# Substitutions in a nanobody against a ClpA/ClpB-like protein

The target is a ClpA/ClpB-like protein from Actinomycetota, possibly just one domain of it.

Target sequence: MFERFTDRARRVVVLAQEQARQMNHNYIGTEHILLGLIAEGEGIAAQVLHDLEIELTAMRADVEQIIGRGKQEPAGYIPFTPRAKKVLEMSHMEAVQLGHSYIGTEHVLLGLVIEHEGVGAQVLERRGAALEDLRARILARLGQRPTVSDEAAGPAQAVIHSLEEENRLLRKEIDRLRRILAYPPLDGQLSDRRLPGESGHE

The binder is a 118-residue nanobody, numbered sequentially along its chain.

Starting sequence: QVQLQESGGGLVQPGGSLRLSCIASGRTEILNDMGWFRQVPGKERTFVSGIDLGGGYTYYVNSVKGRFTISRDRAKNTVYLQMNSLKPEDTAVYYCAAAEEFFDYDYWGQGTQVTVSS

Predicted complex (target, then binder):
């Protein structure tokens, strides 16, 4: 998932965990990803949010008003929610749509808005952060034109790029599942497991 | 497949220092994140510190900030935990952990005992 993330986008992910821990939450939701984007402070996403007068203190207050704080600091690591994972997956797709070989803070921000159902998207939308405005501001900061107007290479090139990326992600998932089948978890979380030592029935 | 081997644990007086090492071997190129956890007998394993293997960003639980420093030697596939100003409550088995996806730790070392007492 994070192979193509820039160093700043990876830092946003770490800051999202720190924000969740600071709020005593035992999960990383879309709201924490948003706070991580703002807390990172220097990437294109932070610059765009700053241009829209979106600041960490106000956004933390909005988030806390909606979801509250937890009771105690989590003891272990803090997992992503399914919706937060969906935002990160949409960040990959937005990078592909823009013809980018990397996933930056700007793509994570777009993923939040495209997903649109999480607390992170709701808070952004209340502050007037429409998807089309965000895309335009991001492209202006990158010095790039919208992909639709620059499709001289044609739809076939875009499809090929998207398929190559999907193939790579699927191969990574196959490798993960092969590890699980070779070394199953103690409590048996996977339903359709093969017997250890045989992989021929994939 | 990734294997992790910790070293550097031992007995130290309060206020003392120890440096833990974790050598990663195997398919280490697939890792995004490495970190340290600790476990006191009868309690669950708790997070201590982590490092982003791509960008080098480090992070810590509040109880160790300013006292512990995580670092990496890329050439040796080794992560270090420098533990300064050690307290009796730091006594635990320390585990190295590694993840392909951030915070999804699939790989664990065998642990190294750290004991802080007079």
């Amino acid at each position: 998932m994070f192979e193509r993330f820039t160093d700043r986008a990876r830092r946003v992910v770490v800051l999202a965990q720190e924000q969740a821990r600071q709020m005593n939450h035992n999960y990383i939701g879309t709201e924490h990803i948003l706070l991580g984007l703002i807390a990172e402070g220097e990437g294109i996403a932070a610059q765009v949010l700053h241009d829209l007068e979106i600041e960490l203190t106000a956004m933390r207050a909005d988030v806390e008003q909606i979801i509250g704080r937890g009771k105690q600091e989590p003891a272990g690591y803090i997992p992503f929610t399914p919706r937060a994972k969906k935002v990160l997956e949409m960040s990959h797709m937005e990078a592909v749509q823009l013809g980018h070989s990397y996933i930056g803070t700007e793509h994570v921000l777009l993923g939040l808005v495209i997903e649109h159902e999480g607390v992170g998207a709701q808070v952004l939308e209340r502050r007037g952060a429409a998807l089309e405005d965000l895309r335009a501001r991001i492209l202006a900061r990158l010095g790039q034109r919208p992909t639709v107007s620059d499709e001289a290479a044609g739809p076939a090139q875009a499809v090929i790029h998207s398929l190559e990326e999907e193939n790579r992600l699927l191969r990574k998932e196959i490798d993960r599942l092969r590890r699980i089948l070779a070394y199953p978890p103690l409590d048996g979380q996977l339903s359709d497991r093969r017997l250890p030592g045989e992989s021929g029935h994939e | 497949q990734v294997q992790l081997q910790e070293s550097g644990g031992g007995l130290v007086q309060p206020g003392g220092s120890l440096r833990l090492s974790c050598i990663a071997s195997g398919r280490t190129e697939i890792l995004n994140d490495m970190g340290w956890f600790r476990q006191v007998p009868g309690k669950e394993r708790t997070f201590v510190s982590g490092i982003d293997l791509g960008g080098g960003y480090t992070y810590y639980v509040n109880s160790v900030k300013g006292r512990f420093t995580i670092s990496r030697d890329r050439a040796k596939n080794t992560v270090y935990l420098q533990m300064n100003s050690l307290k009796p409550e730091d006594t635990a088995v320390y585990y190295c952990a590694a993840a392909e996806e951030f915070f999804d730790y699939d790989y664990w070392g065998q642990g190294t005992q750290v004991t802080v007492s007079s």

The target's site centers on a helical stretch where nonpolar V13 and V14 lie among charged D7, R10, R11 and E18. Loops add F2, I28, Y77 and F80.

All structures and binding outcomes here are computational estimates, and none has been measured. Each candidate carries substitutions in the binder and is compared with the parent sequence, the best design so far.

## F to T at position 102, F to Q at position 103

In the binder's CDR3 loop, F102 rests against target F2, R10 and V13, and F103 against target V13, Q17, I28 and F80. The candidate ranks far worse, with no reliable placement on the target. Two polar side chains probably cannot cover this largely nonpolar patch.

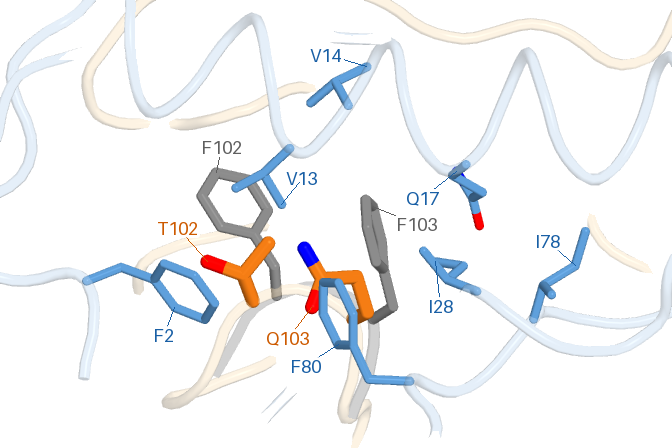
F to T at position 102 and F to Q at position 103 near target F2, V13 and F80, with old side chains gray, new ones orange and target residues blue. Only one of the repeated predictions is pictured each time, with dashes for its possible hydrogen bonds; some don't hold up in repeat predictions, and the text doesn't count them.

## D to E at position 33, G to D at position 55

Binder D33 in CDR1 has no steady target contact, while G55 in CDR2 grazes target D7 and R10. The predicted effect is strongly negative. No dependable complex emerges, and the old contacts do not explain why.

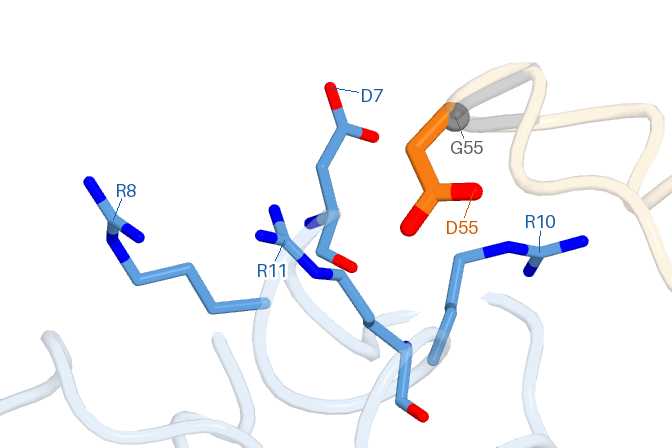
G to D at position 55, with target D7, R10 and R11.

## Y to F at position 57, Y to N at position 59

In CDR2, binder Y57 touches target R11, and Y59 touches target V14 and E18. Computed binding goes up, making this the parent sequence. The binder shifts, F57 meets target D7, R11 and V14, and N59 keeps both old partners. Losing a hydroxyl and shrinking a neighbor may let the ring settle against the helix, though neither substitution is tested alone.

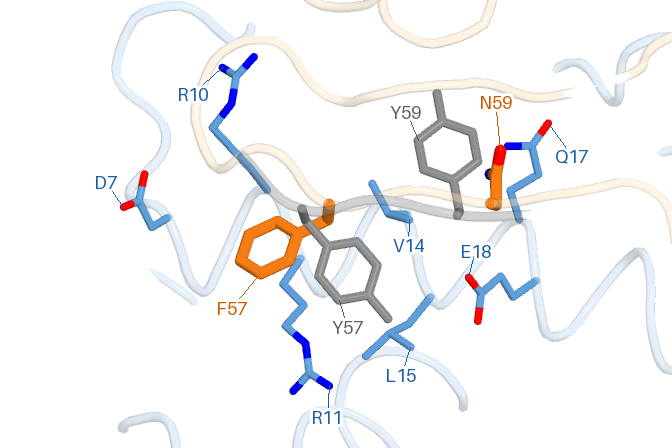
Y to F at position 57 and Y to N at position 59, with target R11, V14 and E18.

## R to K at position 27, N to D at position 59, F to P at position 103

Binder R27 in CDR1 has no regular partner, N59 touches target V14 and E18, and F103 covers the patch around target F80. This candidate ranks much worse, and its position is uncertain. Aspartate could repel target E18, and proline could distort CDR3.

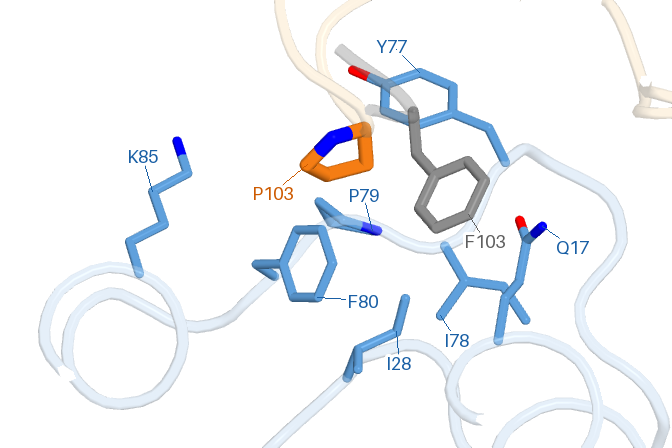
F to P at position 103, with target Q17, I28 and F80.

## G to E at position 54, F to R at position 57

Binder G54 in CDR2 brushes target D7 and R10, while F57 lies against target D7, R11 and V14. These substitutions are expected to hurt greatly, and no clear binding arrangement results. Arginine may clash electrically with target R11, while glutamate may crowd the loop.

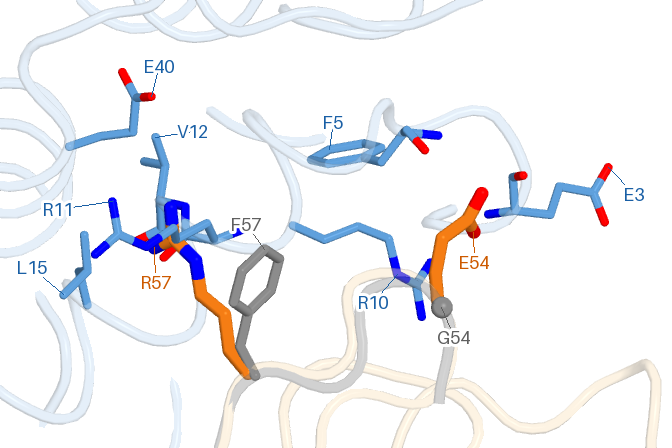
G to E at position 54 and F to R at position 57, with target R10 and R11.

## G to S at position 55, F to L at position 102

Binder G55 sits at the edge of target D7 and R10, and F102 contacts target F2, R10 and V13. Computed binding drops sharply. Without a trustworthy complex, the loss cannot be traced to either substitution.

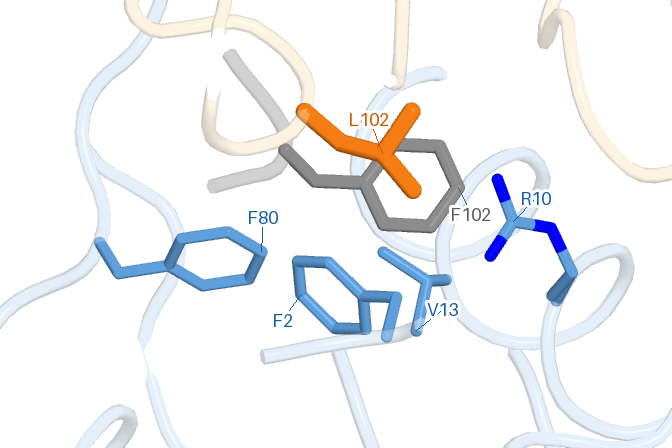
F to L at position 102, with target F2, R10 and V13.

## R to Y at position 27, G to N at position 55, F to S at position 57

Of these binder residues, only F57 makes substantial contact, with target D7, R11 and V14. The candidate is predicted to bind far more weakly and finds no convincing placement. Small, polar serine plausibly leaves the ring's surface uncovered.

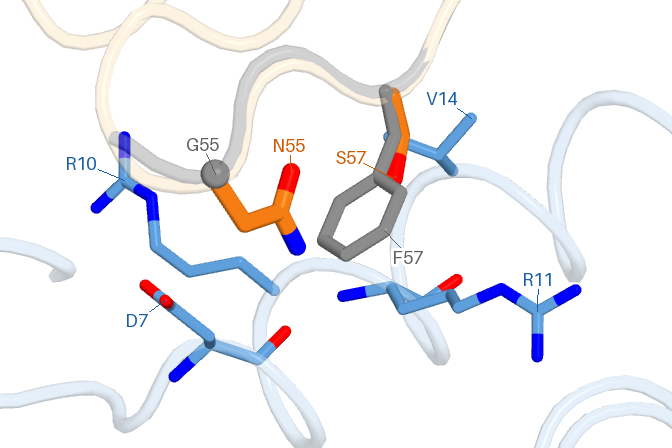
G to N at position 55 and F to S at position 57, with target D7, R11 and V14.

## N to Y at position 32, F to L at position 103

Binder N32 in CDR1 touches target F2 and hydrogen-bonds to target R10, while F103 spans target V13, Q17, I28 and F80. The pair ranks far worse, leaving the complex unresolved. Bulky tyrosine may disrupt the hydrogen bonding, but leucine's share is unknown.

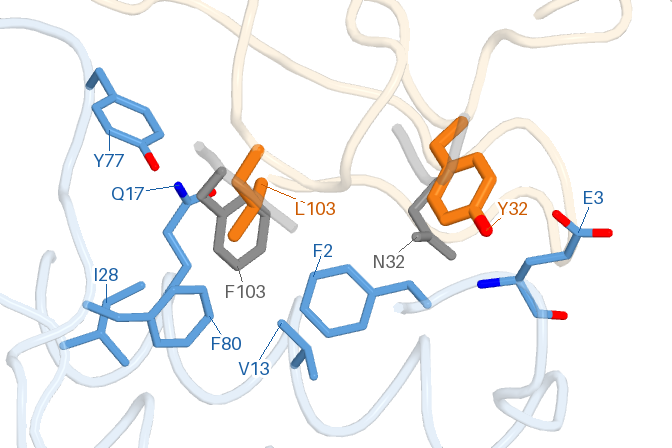
N to Y at position 32 and F to L at position 103, with target F2, V13 and F80.

## N to R at position 32, L to F at position 53, F to L at position 57

Binder N32 bonds to target R10, which L53 in CDR2 only skims, and F57 covers target D7, R11 and V14. The predicted effect is large and negative, with no settled orientation. A positive charge beside target R10 is one possible cause, and the lost ring at 57 another.

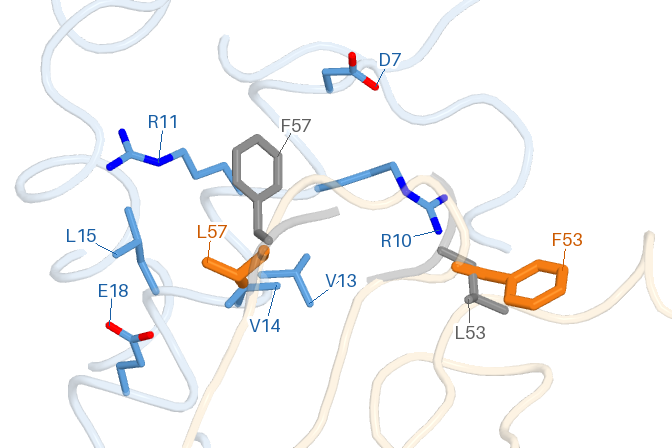
L to F at position 53 and F to L at position 57, with target R10, R11 and V14.

## D to L at position 52, G to D at position 55, D to V at position 104

Binder D52 in CDR2 forms a salt bridge with target R10, G55 grazes target D7 and R10, and D104 in CDR3 has no steady partner. The candidate is predicted to bind more tightly and becomes the parent sequence.

The binder repositions. L52 lies against target R10, R11 and V14, and D55 forms a salt bridge with R11 despite the like charge of nearby target D7. Binder F57 trades target D7 for L15, N32 loses its backbone bond to target R10, and V104 remains free. Nonpolar packing and a relocated salt bridge probably outweigh the losses. D55 also appeared in a candidate that ranked far worse, so its neighbors may matter.

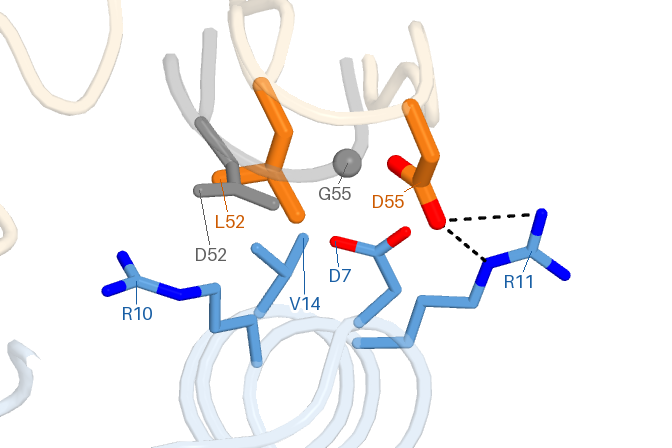
D to L at position 52 and G to D at position 55, with target D7, R10, R11 and V14.

## D to S at position 55, F to L at position 102, Y to F at position 105

Binder D55 pairs with target R11, F102 touches target F2, R10 and V13, and Y105 in CDR3 rests on target Y77. Computed binding goes down steeply. In a shifted complex, S55 lacks the salt bridge, L102 misses target R10, and F105 loses steady contact. These losses probably add up.

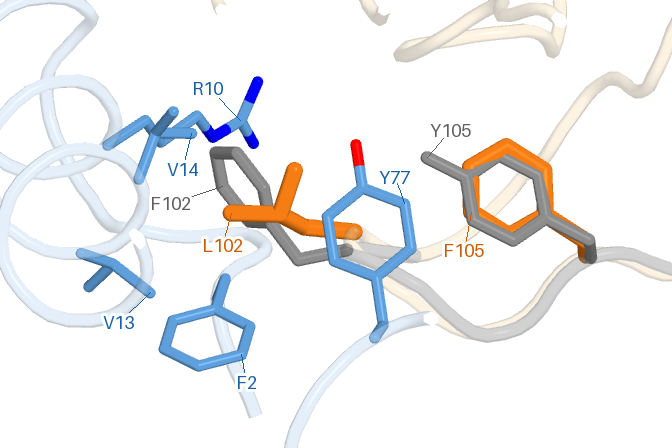
F to L at position 102 and Y to F at position 105, with target F2, R10, V13 and Y77.

## D to P at position 55, F to Y at positions 102 and 103

Binder D55 supplies the bridge to target R11, and the two rings flank target V13. The candidate ranks much worse and cannot be placed reliably. Proline removes the charge, and the added hydroxyls may suit the nonpolar patch poorly.

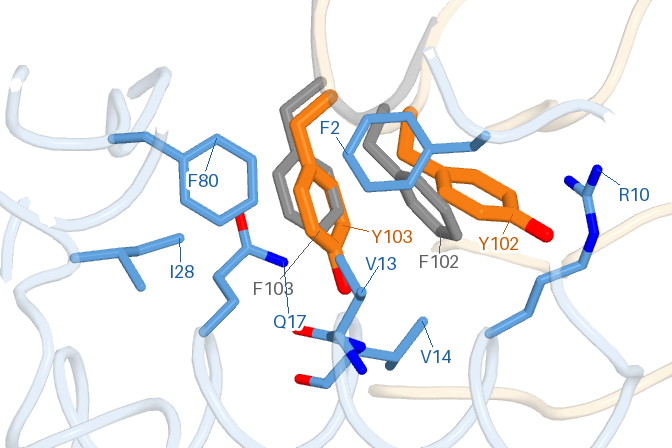
F to Y at positions 102 and 103, with target F2, V13 and F80.

## N to Y at position 59, F to I at position 103

Binder N59 contacts target V14 and E18, while F103 contacts target V13, Q17, I28 and F80. The pair is expected to hurt considerably. Y59 keeps only V14, and I103 only Q17 and F80. Thinner packing may be responsible, although binder F102 gains target V14.

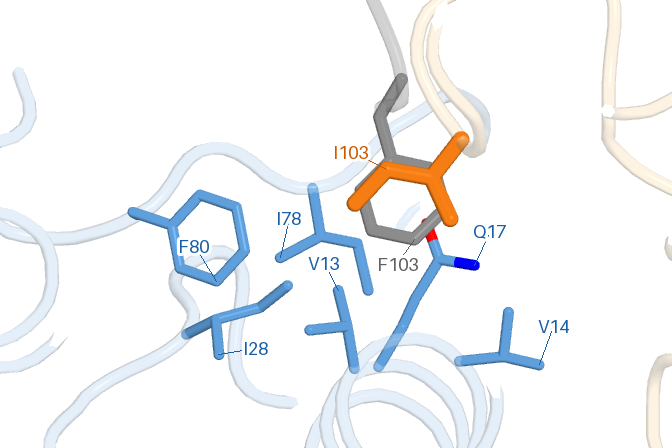
F to I at position 103, with target V13, Q17, I28 and F80.

## F to L at position 102, F to I at position 103

Binder F102 touches target F2, R10 and V13, and F103 touches target V13, Q17, I28 and F80. The predicted effect is positive, and both substitutions enter the parent sequence.

L102 keeps all three partners, while I103 exchanges target I28 for V14. In the binder's framework, K65 gains a salt bridge with target E18, and a backbone hydrogen bond from R45 to target G76 replaces one from F47 to target A75. Binder V104 now reaches target Y77. Each substitution previously appeared in much poorer candidates, so shrinking both together may allow a closer fit.

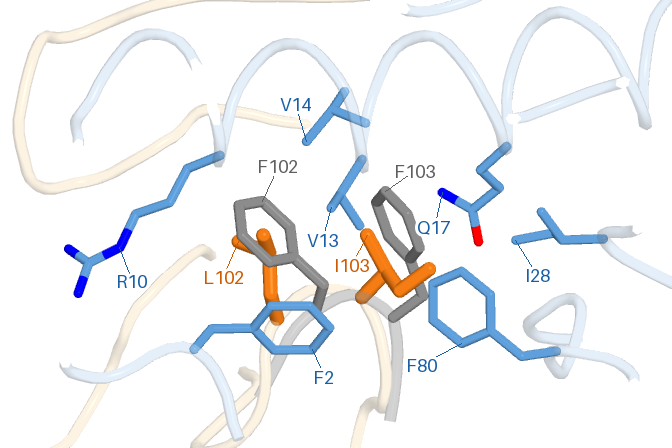
F to L at position 102 and F to I at position 103, with target F2, V13, V14 and F80.

## R to Q at position 27, L to Y at position 102

Binder R27 has no lasting target contact, and L102 sits against target F2, R10 and V13. This candidate ranks far worse. Q27 also stays free, while Y102 gains a hydrogen bond to target R10 but loses V13. The bond probably cannot compensate for the lost nonpolar contact.

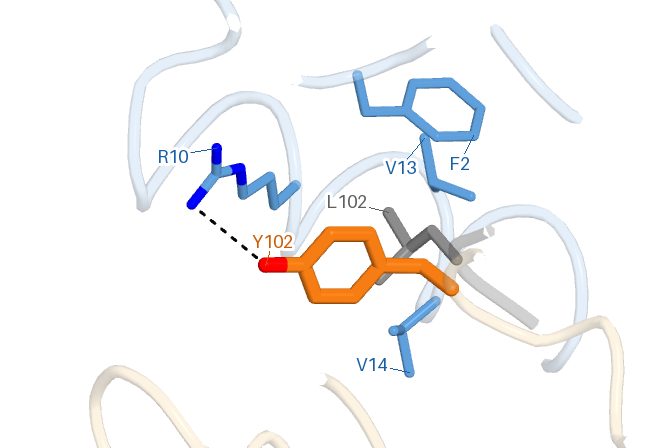
L to Y at position 102, with target F2, R10 and V13.

## R to F at position 27, L to F at position 52

Binder R27 lacks a steady partner, whereas L52 nestles against target R10, R11 and V14. Predicted binding is much weaker, with no credible complex. The ring at 52 may be too bulky, though the substitution at 27 could contribute.

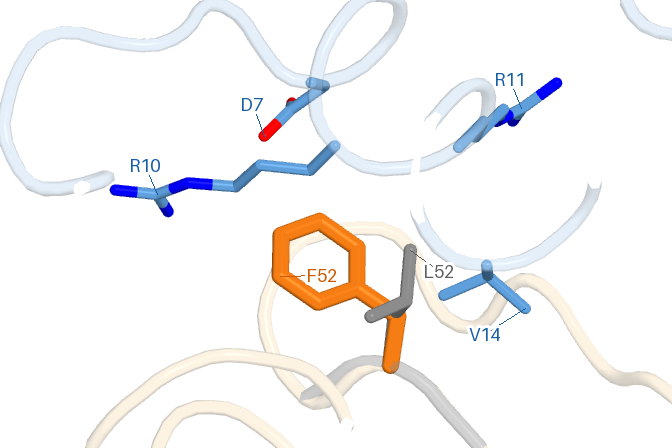
L to F at position 52, with target R10, R11 and V14.

## What the predictions favor

The best design carries L52, D55, F57, N59, L102, I103 and V104. It ranks far better than the start, and its modelled interface is confident.

Final sequence: QVQLQESGGGLVQPGGSLRLSCIASGRTEILNDMGWFRQVPGKERTFVSGILLGDGFTNYVNSVKGRFTISRDRAKNTVYLQMNSLKPEDTAVYYCAAAEELIVYDYWGQGTQVTVSS

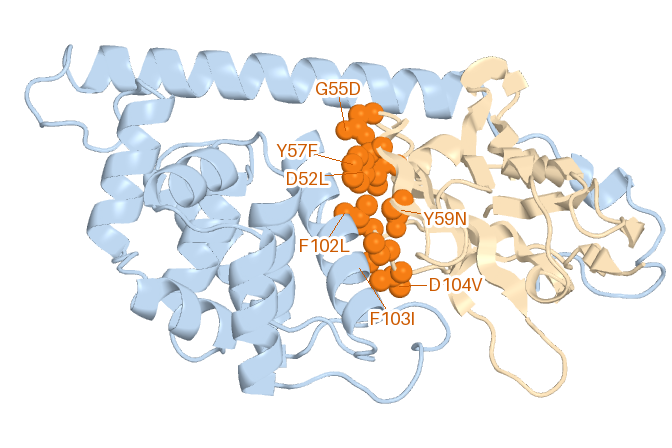
The final complex, with the target pale blue, the binder pale orange and side chains that differ from the start as orange spheres.

The predictions favor two nonpolar clusters on the binder. In CDR2, leucine at 52 and phenylalanine at 57 cover target V14 and the long side chain of R11, with an acid at 55 pairing with R11 and a compact asparagine at 59. In CDR3, leucine at 102 and isoleucine at 103 together cover target F2, V13, V14 and F80. Binder V104 on target Y77 and K65 on target E18 extend the interface.

They disfavor candidates with polar residues or proline at 102 and 103, no ring at 57, a ring at 52, or large replacements for binder N32. Every candidate combines substitutions, so these preferences are inferences, and neighboring positions are best judged together.